# Shaping a nanobody against an acyl carrier protein

The target is an acyl carrier protein from Micromonosporaceae.

Target sequence: MSGQADRRAGTDIMARIHAVFDQRRPVGLDTNFFEAGLSSATLAEILTDLGQLGLTCTLIDLYRYPTVRQLTAATRPDSTPATSSPLPWLASG

Starting nanobody, numbered sequentially along the chain: DVQLQASGGGSVQAGGSLRLSCVASQNIRDFFTMGWYRQVPGSQRERVALIGDRTTSYAGSVEGRFTISRDNAKNSIYLQMNNLKPEDSAVYYCRALDDSDYWGQGTQVTVSS

Backbone model:
């Protein structure tokens, strides 16, 4: 029963990250970027687009977190909010 | 399992309009995103439009002409397609994504010049 909390911020950023990859090739949330047929040139474009969302990622980060779900989780500070309040991304992006 | 039923395709002349509908067999608020993709024979499916909780995105080739929308009460998403061009001819597929990836059967859109 825990699908409610902070859905707005977490869902919004994951949806934006997903759209960046998905516009090049349809991917799910757990599709491995390096098994999905995305070329090195395409991944470089993706890194640029992610930077425009405010995510400072390198290609090494994509190897480390090679799915939308994993990458999204890695962009949250400590992956847990300090209180029962909103995620840091919710308030400031 | 989730079933997606796409409809509303057909033949129109260039400059015309069509509205596609996709009805899901479950509450669409449970999906991470839904969207429309299209495919011509011999090519990969390409994204046309996505809709999430507070986000929409469009392929550049359709921006300003197509509008995706959702109606949670009817478990449906729609694609309003205006100013259609022959290049828009394709089979259009509805997709729903959560932890799993669901695709509808597709509906044919044919735009003649």
């Amino acid at each position: 029963m825990s699908g409610q909390a902070d859905r707005r911020a977490g869902t919004d950023i994951m949806a934006r990250i997903h759209a960046v990859f998905d516009q090049r090739r349809p991917v799910g949330l757990d599709t491995n970027f390096f098994e999905a047929g995305l070329s090195s040139a395409t991944l470089a474009e993706i890194l640029t687009d992610l930077g425009q969302l405010g995510l400072t990622c390198t290609l090494i980060d994509l190897y480390r977190y090679p799915t939308v779900r994993q990458l999204t989780a890695a962009t949250r500070p400590d992956s847990t909010p300090a209180t029962s309040s909103p995620l840091p991304w919710l308030a400031s992006g | 399992d989730v079933q997606l039923q796409a409809s509303g395709g057909g033949s129109v002349q260039a400059g015309g309009s069509l509205r596609l509908s996709c009805v899901a067999s479950q509450n669409i608020r449970d999906f991470f995103t839904m969207g429309w993709y299209r495919q011509v024979p011999g090519s990969q499916r390409e994204r046309v439009a996505l809709i999430g909780d507070r986000t929409t995105s469009y392929a550049g080739s359709v921006e300003g002409r197509f509008t995706i929308s959702r109606d949670n009460a009817k478990n449906s998403i729609y694609l309003q397609m205006n100013n259609l061009k022959p290049e828009d001819s394709a089979v259009y597929y509805c997709r729903a994504l959560d932890d799993s990836d669901y695709w509808g059967q597709g509906t044919q859109v044919t735009v003649s010049s």

Every structure and outcome here is a model's computed view of the interface, and none is a laboratory measurement.

## CDR2 and the target's helix

In which direction does a binder variant with tyrosine in place of Arg54 and valine in place of Ser57 push binding?

Prediction: Upward. Arg54 only grazes the target's Asp12, while the tyrosine rests against both Thr11 and Asp12. Val57 gives up serine's faint touch on the target's Ala19. Meanwhile, the binder's framework Arg47 settles against Ala19, hydrogen bonds to its backbone and gains a salt bridge with the target's Asp22. We cannot tell which swap is responsible, and both enter the running best.

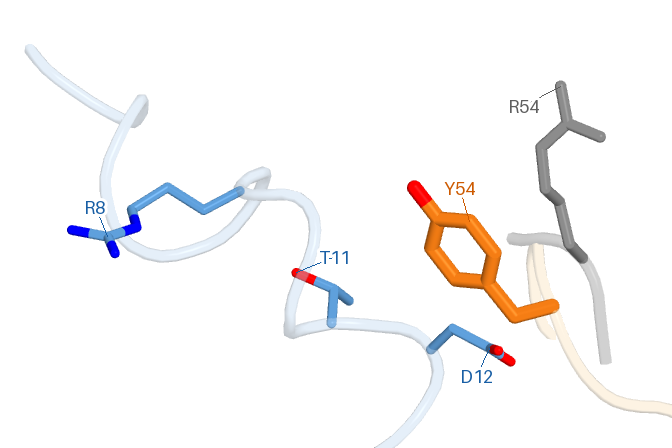
Tyrosine (new, orange) in place of Arg54 (old, gray), with the target's Arg8, Thr11 and Asp12 (blue). Only one of the repeated predictions is pictured each time, with dashes for its possible hydrogen bonds; the text follows the consensus of the predictions, so the two can differ.

Could isoleucine in place of Thr55 cost the binder some of its grip on the target?

Prediction: No, the grip stays about as before. Threonine lies against the target's Ala15, and the larger, nonpolar isoleucine reaches Arg16 as well. The added contact brings no clear benefit here, so the running best keeps Thr55.

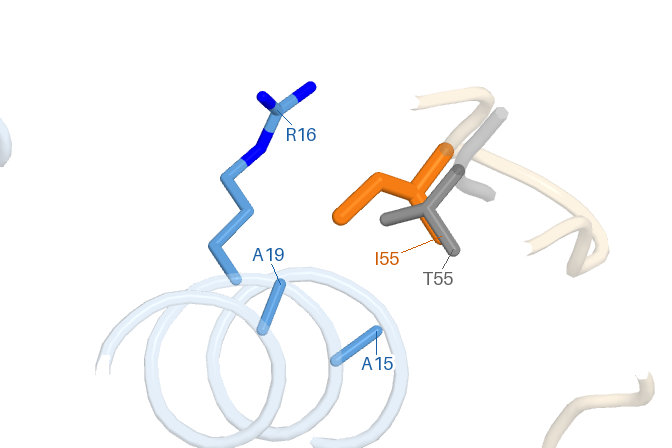
Isoleucine in place of Thr55, with the target's Ala15, Arg16 and Ala19.

Would you keep or drop a binder variant with alanine in place of Leu50 and arginine back in place of Tyr54?

Prediction: Keep it; binding improves. Leu50 brushes the target's His18, Ala19 and Asp22, whereas alanine makes no lasting contact. Arg54 holds on to the target's Asp12 but lets go of Thr11. A positive charge may suit that acidic neighbor, or a smaller residue 50 may ease the fit, but the contacts do not settle it. The running best now carries Ala50, Arg54 and Val57.

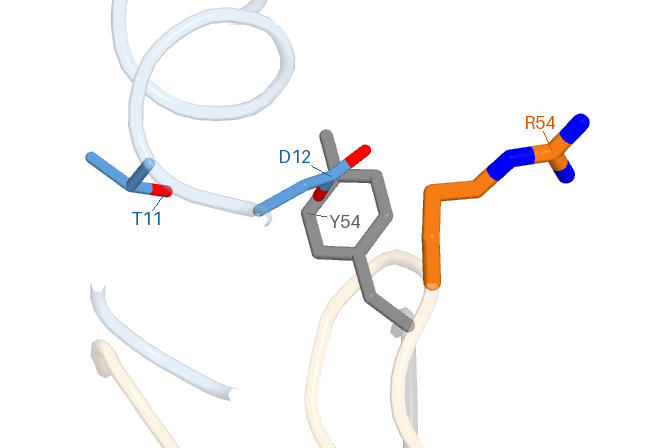
Arginine in place of Tyr54, with the target's Thr11 and Asp12.

## CDR3, CDR1 and the target's loop

Which way does threonine in place of the binder's Leu97 move binding?

Prediction: Sharply downward. Leu97, in CDR3, nestles against His18 on the target's helix and Gly28 and Leu29 on its loop. With threonine, the model finds no convincing way to seat the binder. A shorter, more polar side chain probably cannot span that patch, and Leu97 stays.

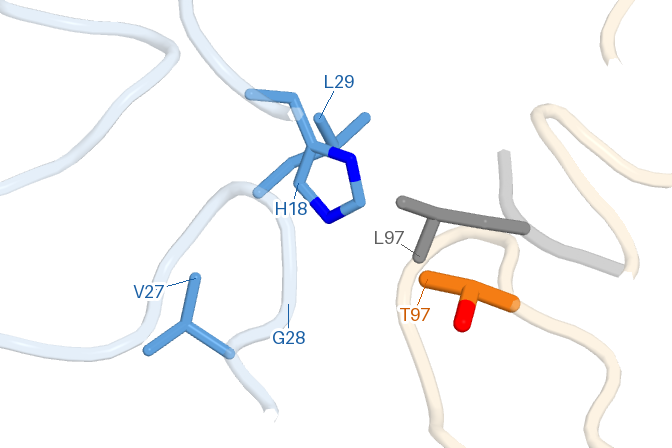
Threonine in place of Leu97, with the target's His18, Val27, Gly28 and Leu29.

Could leucine in place of Phe32, together with tyrosine in place of Leu97, loosen the binder's hold?

Prediction: Yes, the hold loosens greatly. Phe32, in CDR1, covers the target's Thr11, Met14, Ala15, His18 and Leu29, sharing the last two with the binder's Leu97. The variant has no reliable placement and is set aside. The aromatic and aliphatic shapes apparently cannot trade places, though either swap alone might explain the loss.

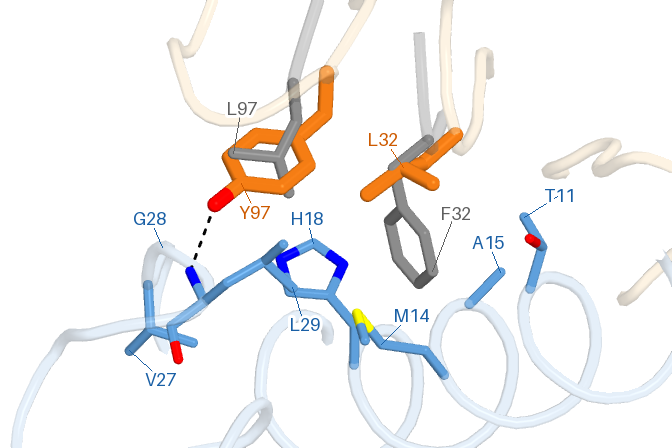
Leucine in place of Phe32 and tyrosine in place of Leu97, with target residues including Met14, His18 and Leu29.

With isoleucine in place of the binder's Asp98 and tryptophan in place of Asp99, would you keep the variant or drop it?

Prediction: Drop it; binding suffers badly. Asp98 only skims the target's Leu29, but Asp99 forms a salt bridge with the target's Arg69. Hydrophobic side chains here remove negative charge from CDR3 and add bulk. Either effect could be why the modelled complex becomes uncertain.

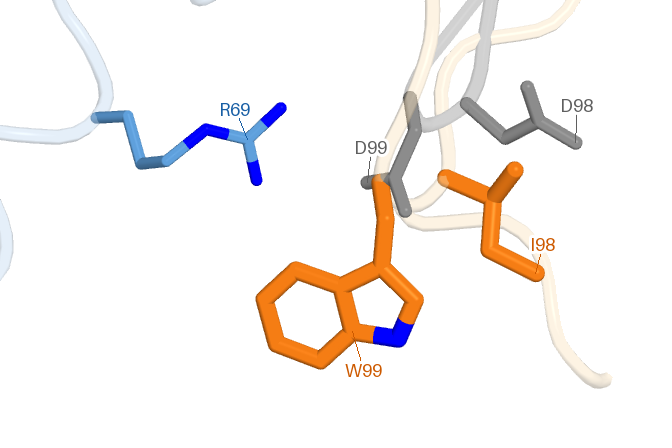
Isoleucine in place of Asp98 and tryptophan in place of Asp99, with the target's Arg69.

In which direction does proline in place of the binder's Asp30 push binding?

Prediction: Nowhere much; it stays put. This CDR1 aspartate just reaches the target's Arg8, and proline has no persistent partner. The position seems peripheral enough to tolerate a lost charge and a stiffer backbone. The running best retains Asp30.

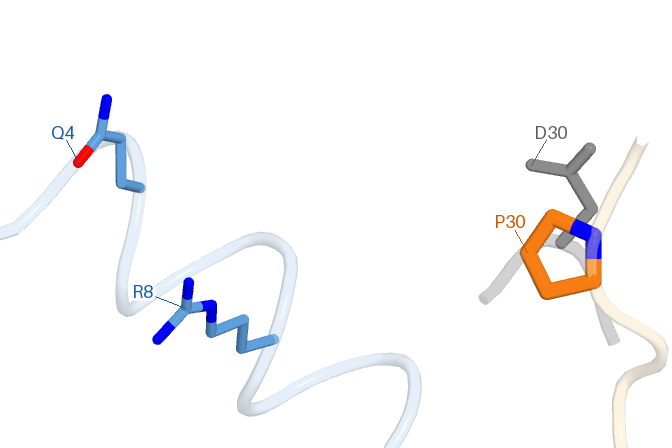
Proline in place of Asp30, with the target's Gln4 and Arg8.

Could tyrosine in place of Phe32 and glutamine in place of Arg95 cost the binder some grip?

Prediction: Yes, a great deal. Arg95, in CDR3, forms a salt bridge with the target's Asp22 and a hydrogen bond to the backbone of its Val27. Neutral glutamine cannot supply that charge, while tyrosine brings a hydroxyl to Phe32's largely nonpolar surroundings. No trustworthy complex emerges to separate these effects, and neither swap is kept.

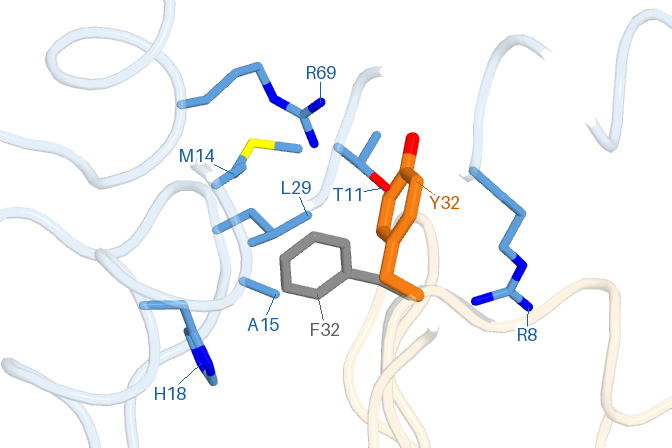
Tyrosine in place of Phe32, overlaid on the earlier design's pose, with target residues including Met14, His18 and Leu29.

## Along the helix and across to the loop

Would you keep or drop isoleucine in place of the binder's Thr55, this time on the current running best?

Prediction: Keep it; binding improves. Isoleucine again touches the target's Ala15 and adds Arg16, plausibly through the nonpolar stem of that arginine. These same contacts made little difference earlier, so they cannot fully explain the gain. The binder now has Ala50 and Arg54, which suggests that a swap's value depends on its neighbors. Ile55 joins the running best.

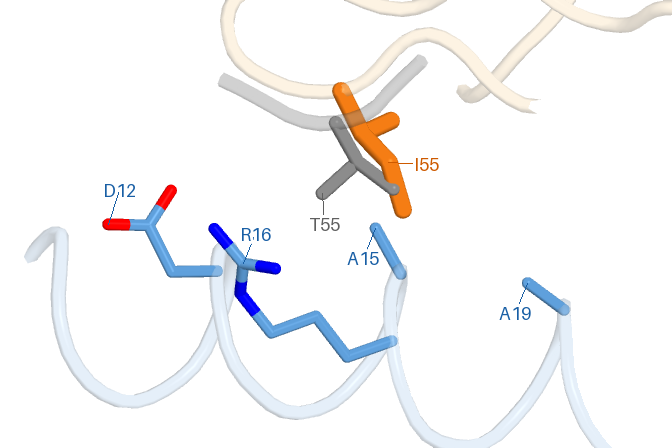
Isoleucine in place of Thr55, with the target's Asp12, Ala15, Arg16 and Ala19.

Where does binding go with lysine in place of the binder's Arg54 and alanine in place of Asp99?

Prediction: Downward. In the running best, Arg54 forms a salt bridge with the target's Asp12 and lies against its Arg8 despite their like charges. Lysine still touches Asp12 but makes no bridge, and Ala99 merely grazes the target's Asp30 and Arg69. Lost charge pairing at either site could explain the decline, and both swaps are discarded.

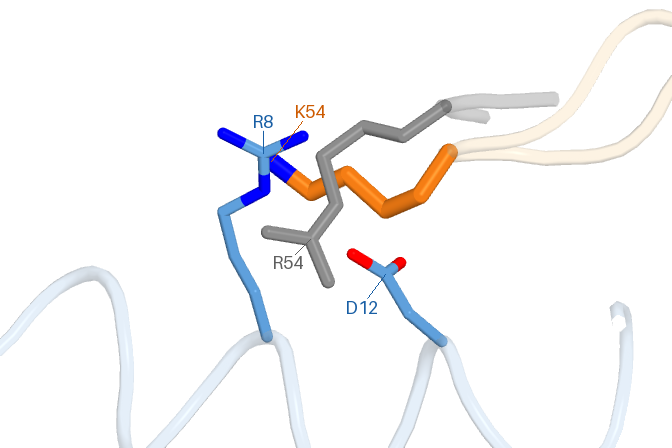
Lysine in place of Arg54, with the target's Arg8 and Asp12.

Might tryptophan in place of Leu97 and leucine in place of Asp101 weaken the binder's grip?

Prediction: Yes, severely. The model can no longer place the binder with confidence. Asp101 has no stable contact to lose, so suspicion falls on tryptophan, which may be too bulky for leucine's spot beside the target's His18, Gly28 and Leu29. An effect of Leu101 on the shape of CDR3 remains possible. The running best stands.

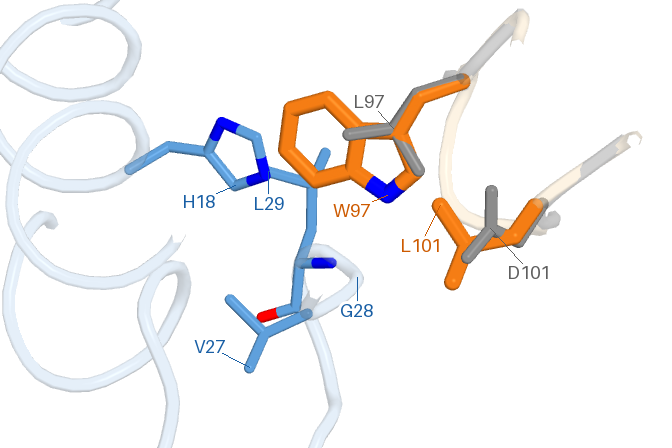
Tryptophan in place of Leu97 and leucine in place of Asp101, overlaid on the earlier design's pose, with the target's His18, Val27, Gly28 and Leu29.

Is a variant with asparagine in place of the binder's Phe32 one to keep or to drop?

Prediction: Drop it; binding suffers greatly. The phenyl ring in the running best spans the target's Met14, Ala15, His18 and Leu29, while asparagine reaches only Ala15. The binder's Arg54 also stops resting on the target's Arg8. This lone swap suggests that a small polar amide cannot replace a broad nonpolar face.

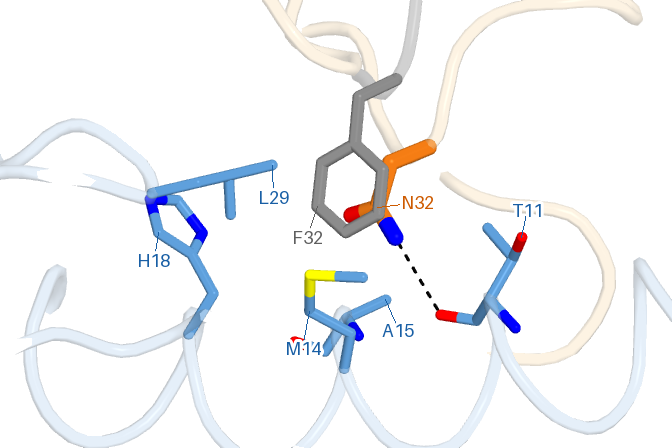
Asparagine in place of Phe32, with the target's Thr11, Met14, Ala15, His18 and Leu29.

In which direction do methionine in place of the binder's Arg54 and phenylalanine in place of Ile55 push binding?

Prediction: Downward. Uncharged methionine forfeits the salt bridge and only brushes the target's Asp12 and Arg16. Phenylalanine keeps the target's Ala15 but trades Arg16 for Ala19. Farther off, the binder's Gln44 no longer lies against the target's Arg25. Both the lost charge and the shifted fit may contribute, and neither swap carries forward.

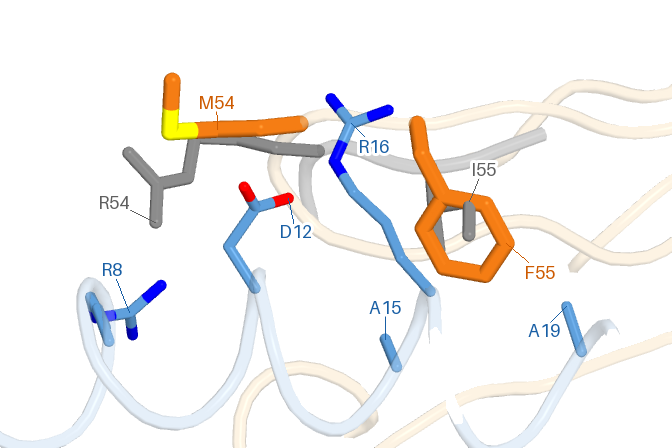
Methionine in place of Arg54 and phenylalanine in place of Ile55, with the target's Arg8, Asp12, Ala15, Arg16 and Ala19.

## Around the target's His18 and Leu29

Could lysine in place of Phe32 and glutamate in place of Asp99 cost the binder some of its hold?

Prediction: Yes, much of it. The variant has no dependable bound arrangement and is dropped. Glutamate preserves the charge that pairs with the target's Arg69, albeit with longer reach. Lysine puts a charge where a ring covered the target's Met14 and Leu29, making it the likelier cause, though it is not tested alone.

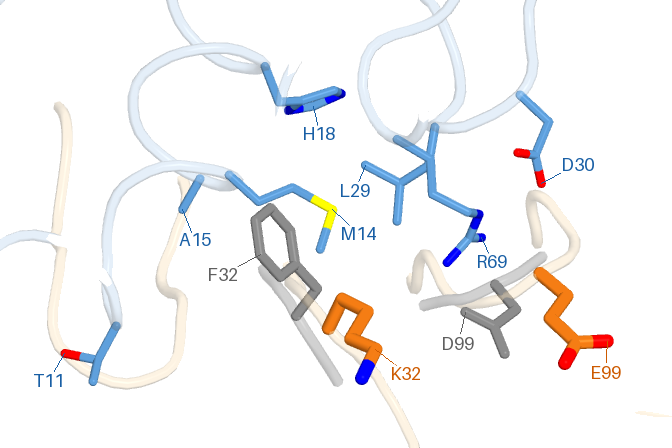
Lysine in place of Phe32 and glutamate in place of Asp99, with target residues including Met14, Leu29 and Arg69.

Would you keep or drop the variant with asparagine in place of the binder's Leu97?

Prediction: Drop it; binding falls steeply. Asparagine resembles leucine in size and branching, yet the model cannot settle on a complex. Taken with the threonine result, this suggests that the target's His18, Gly28 and Leu29 call for nonpolar surface as well as a suitable shape.

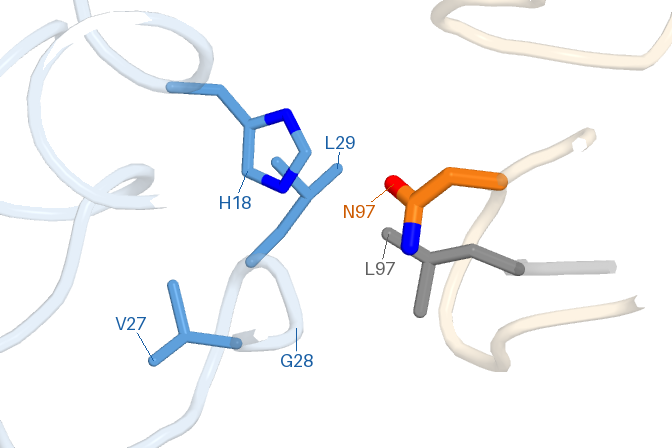
Asparagine in place of Leu97, with the target's His18, Val27, Gly28 and Leu29.

Which way does binding move with aspartate in place of the binder's Ile55 and glutamine in place of Leu97?

Prediction: Far downward. Both swaps make a hydrophobic contact polar, one facing the target's Ala15 and Arg16, the other its His18, Gly28 and Leu29. The binder's position becomes uncertain. Earlier swaps at 97 suggest that glutamine could be enough to do this, but aspartate's share is unknown. The running best is unchanged.

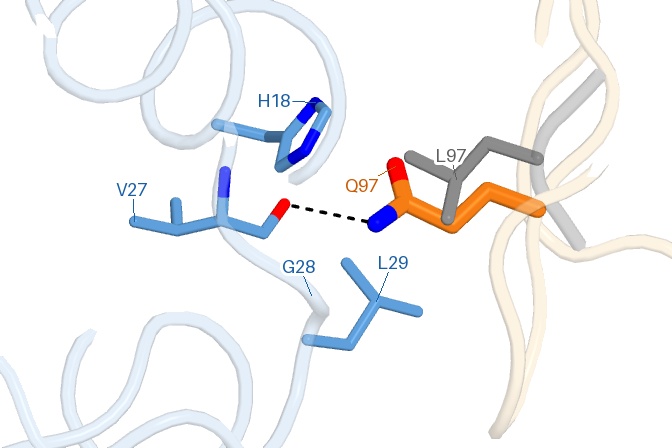
Glutamine in place of Leu97, with the target's His18, Val27, Gly28 and Leu29.

## Around the target's Asp12 and Asp22

Could tryptophan in place of Ile55 and glutamate in place of Asp98 loosen the binder's grip?

Prediction: Yes, it loosens drastically. Tryptophan keeps the target's Ala15, leaves Arg16 and leans on Asp12, making a hydrogen bond there. Glu98 skims the target's Leu29 just as aspartate does. However, the binder's Arg54 loses its packing against Asp12, as does its Gln44 against the target's Arg25. The large ring may displace more than its hydrogen bond repays, although neither swap is isolated. Both are dropped.

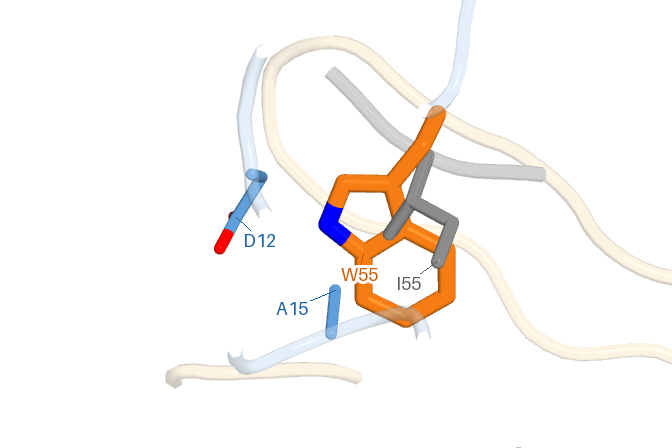
Tryptophan in place of Ile55, with the old binder overlaid on the new pose beside the target's Asp12 and Ala15.

Would you keep arginine in place of the binder's Phe32, or drop it?

Prediction: Drop it; binding suffers heavily. Arginine retains the target's Met14 and gains a salt bridge with Asp12, but abandons Ala15, His18 and Leu29 and presses against the like-charged Arg7. The binder's Arg54 gains a backbone hydrogen bond with the target's Arg16, while leaving Arg8 and losing its packing on Asp12. The binder's Ile55 also loses Ala15. A new salt bridge apparently cannot make up for so much disturbed packing.

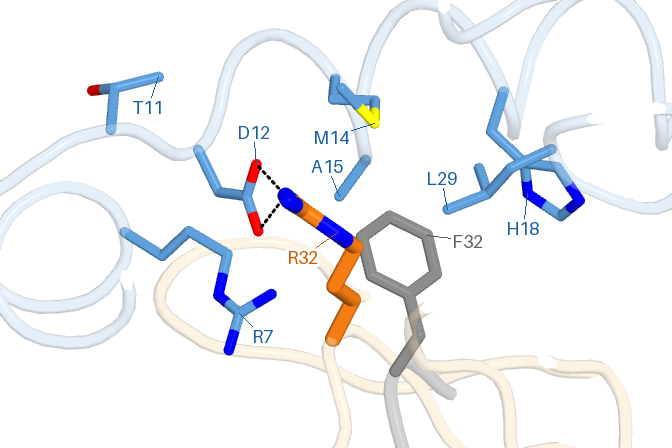
Arginine in place of Phe32, with target residues including Arg7, Asp12, Met14 and His18.

In which direction does lysine in place of both Arg54 and Arg95 in the binder push binding?

Prediction: Steeply downward. Both positive charges survive, yet no credible complex is found. Arg54 pairs with the target's Asp12, and Arg95 engages its Asp22 and Val27 backbone at once, a job that suits arginine's broad, flat head. The milder loss in the earlier Lys54 variant points toward position 95, without proving it. Both arginines stay.

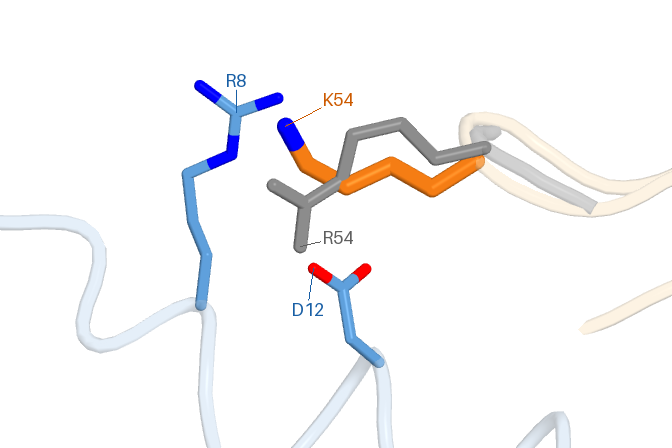
Lysine in place of Arg54, overlaid on the earlier design's pose, with the target's Arg8 and Asp12.

## The whole interface

The best design overall has alanine in place of Leu50, isoleucine in place of Thr55 and valine in place of Ser57, all in CDR2. It is predicted to bind far better than the starting design, and its interface is modelled with confidence.

Final sequence: DVQLQASGGGSVQAGGSLRLSCVASQNIRDFFTMGWYRQVPGSQRERVAAIGDRITVYAGSVEGRFTISRDNAKNSIYLQMNNLKPEDSAVYYCRALDDSDYWGQGTQVTVSS

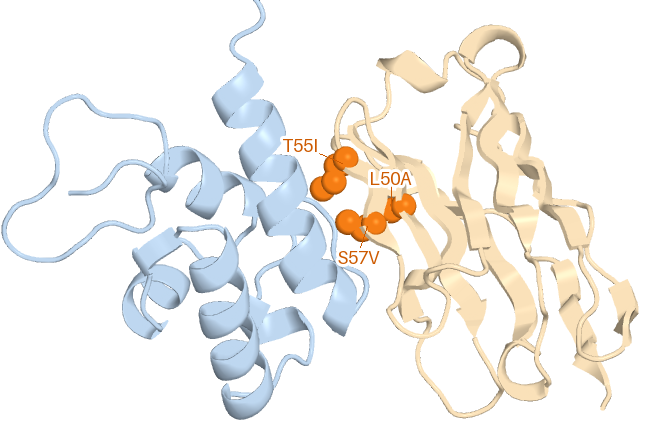
The final complex, with the target in pale blue, the binder in pale orange and the side chains that differ from the start as orange spheres.

So what does this target want from a binder? The predictions most clearly favor a hydrophobic center, with the binder's aromatic Phe32 over the target's Met14, Ala15, His18 and Leu29, and its aliphatic Leu97 against the target's His18, Gly28 and Leu29. Every variant that alters either fares far worse.

Around that center they favor matched charges, although this evidence comes from paired swaps: binder Arg95 with target Asp22, binder Asp99 with target Arg69, and binder Arg54 with target Asp12. The binder's framework residues Tyr37, Gln44, Arg47 and Trp103 add contacts between the target's Ala19 and Pro26, but no swap tests them. In CDR2, the favored combination is a medium-sized hydrophobic isoleucine at 55 alongside Ala50, Arg54 and Val57, even though positions 50 and 57 make no lasting contact.

The predictions argue against polar or charged residues at binder position 32 and polar ones at 97. More tentatively, they discourage large aromatic rings at 55 or 97 and disturbing the salt bridges, even with a residue of the same charge.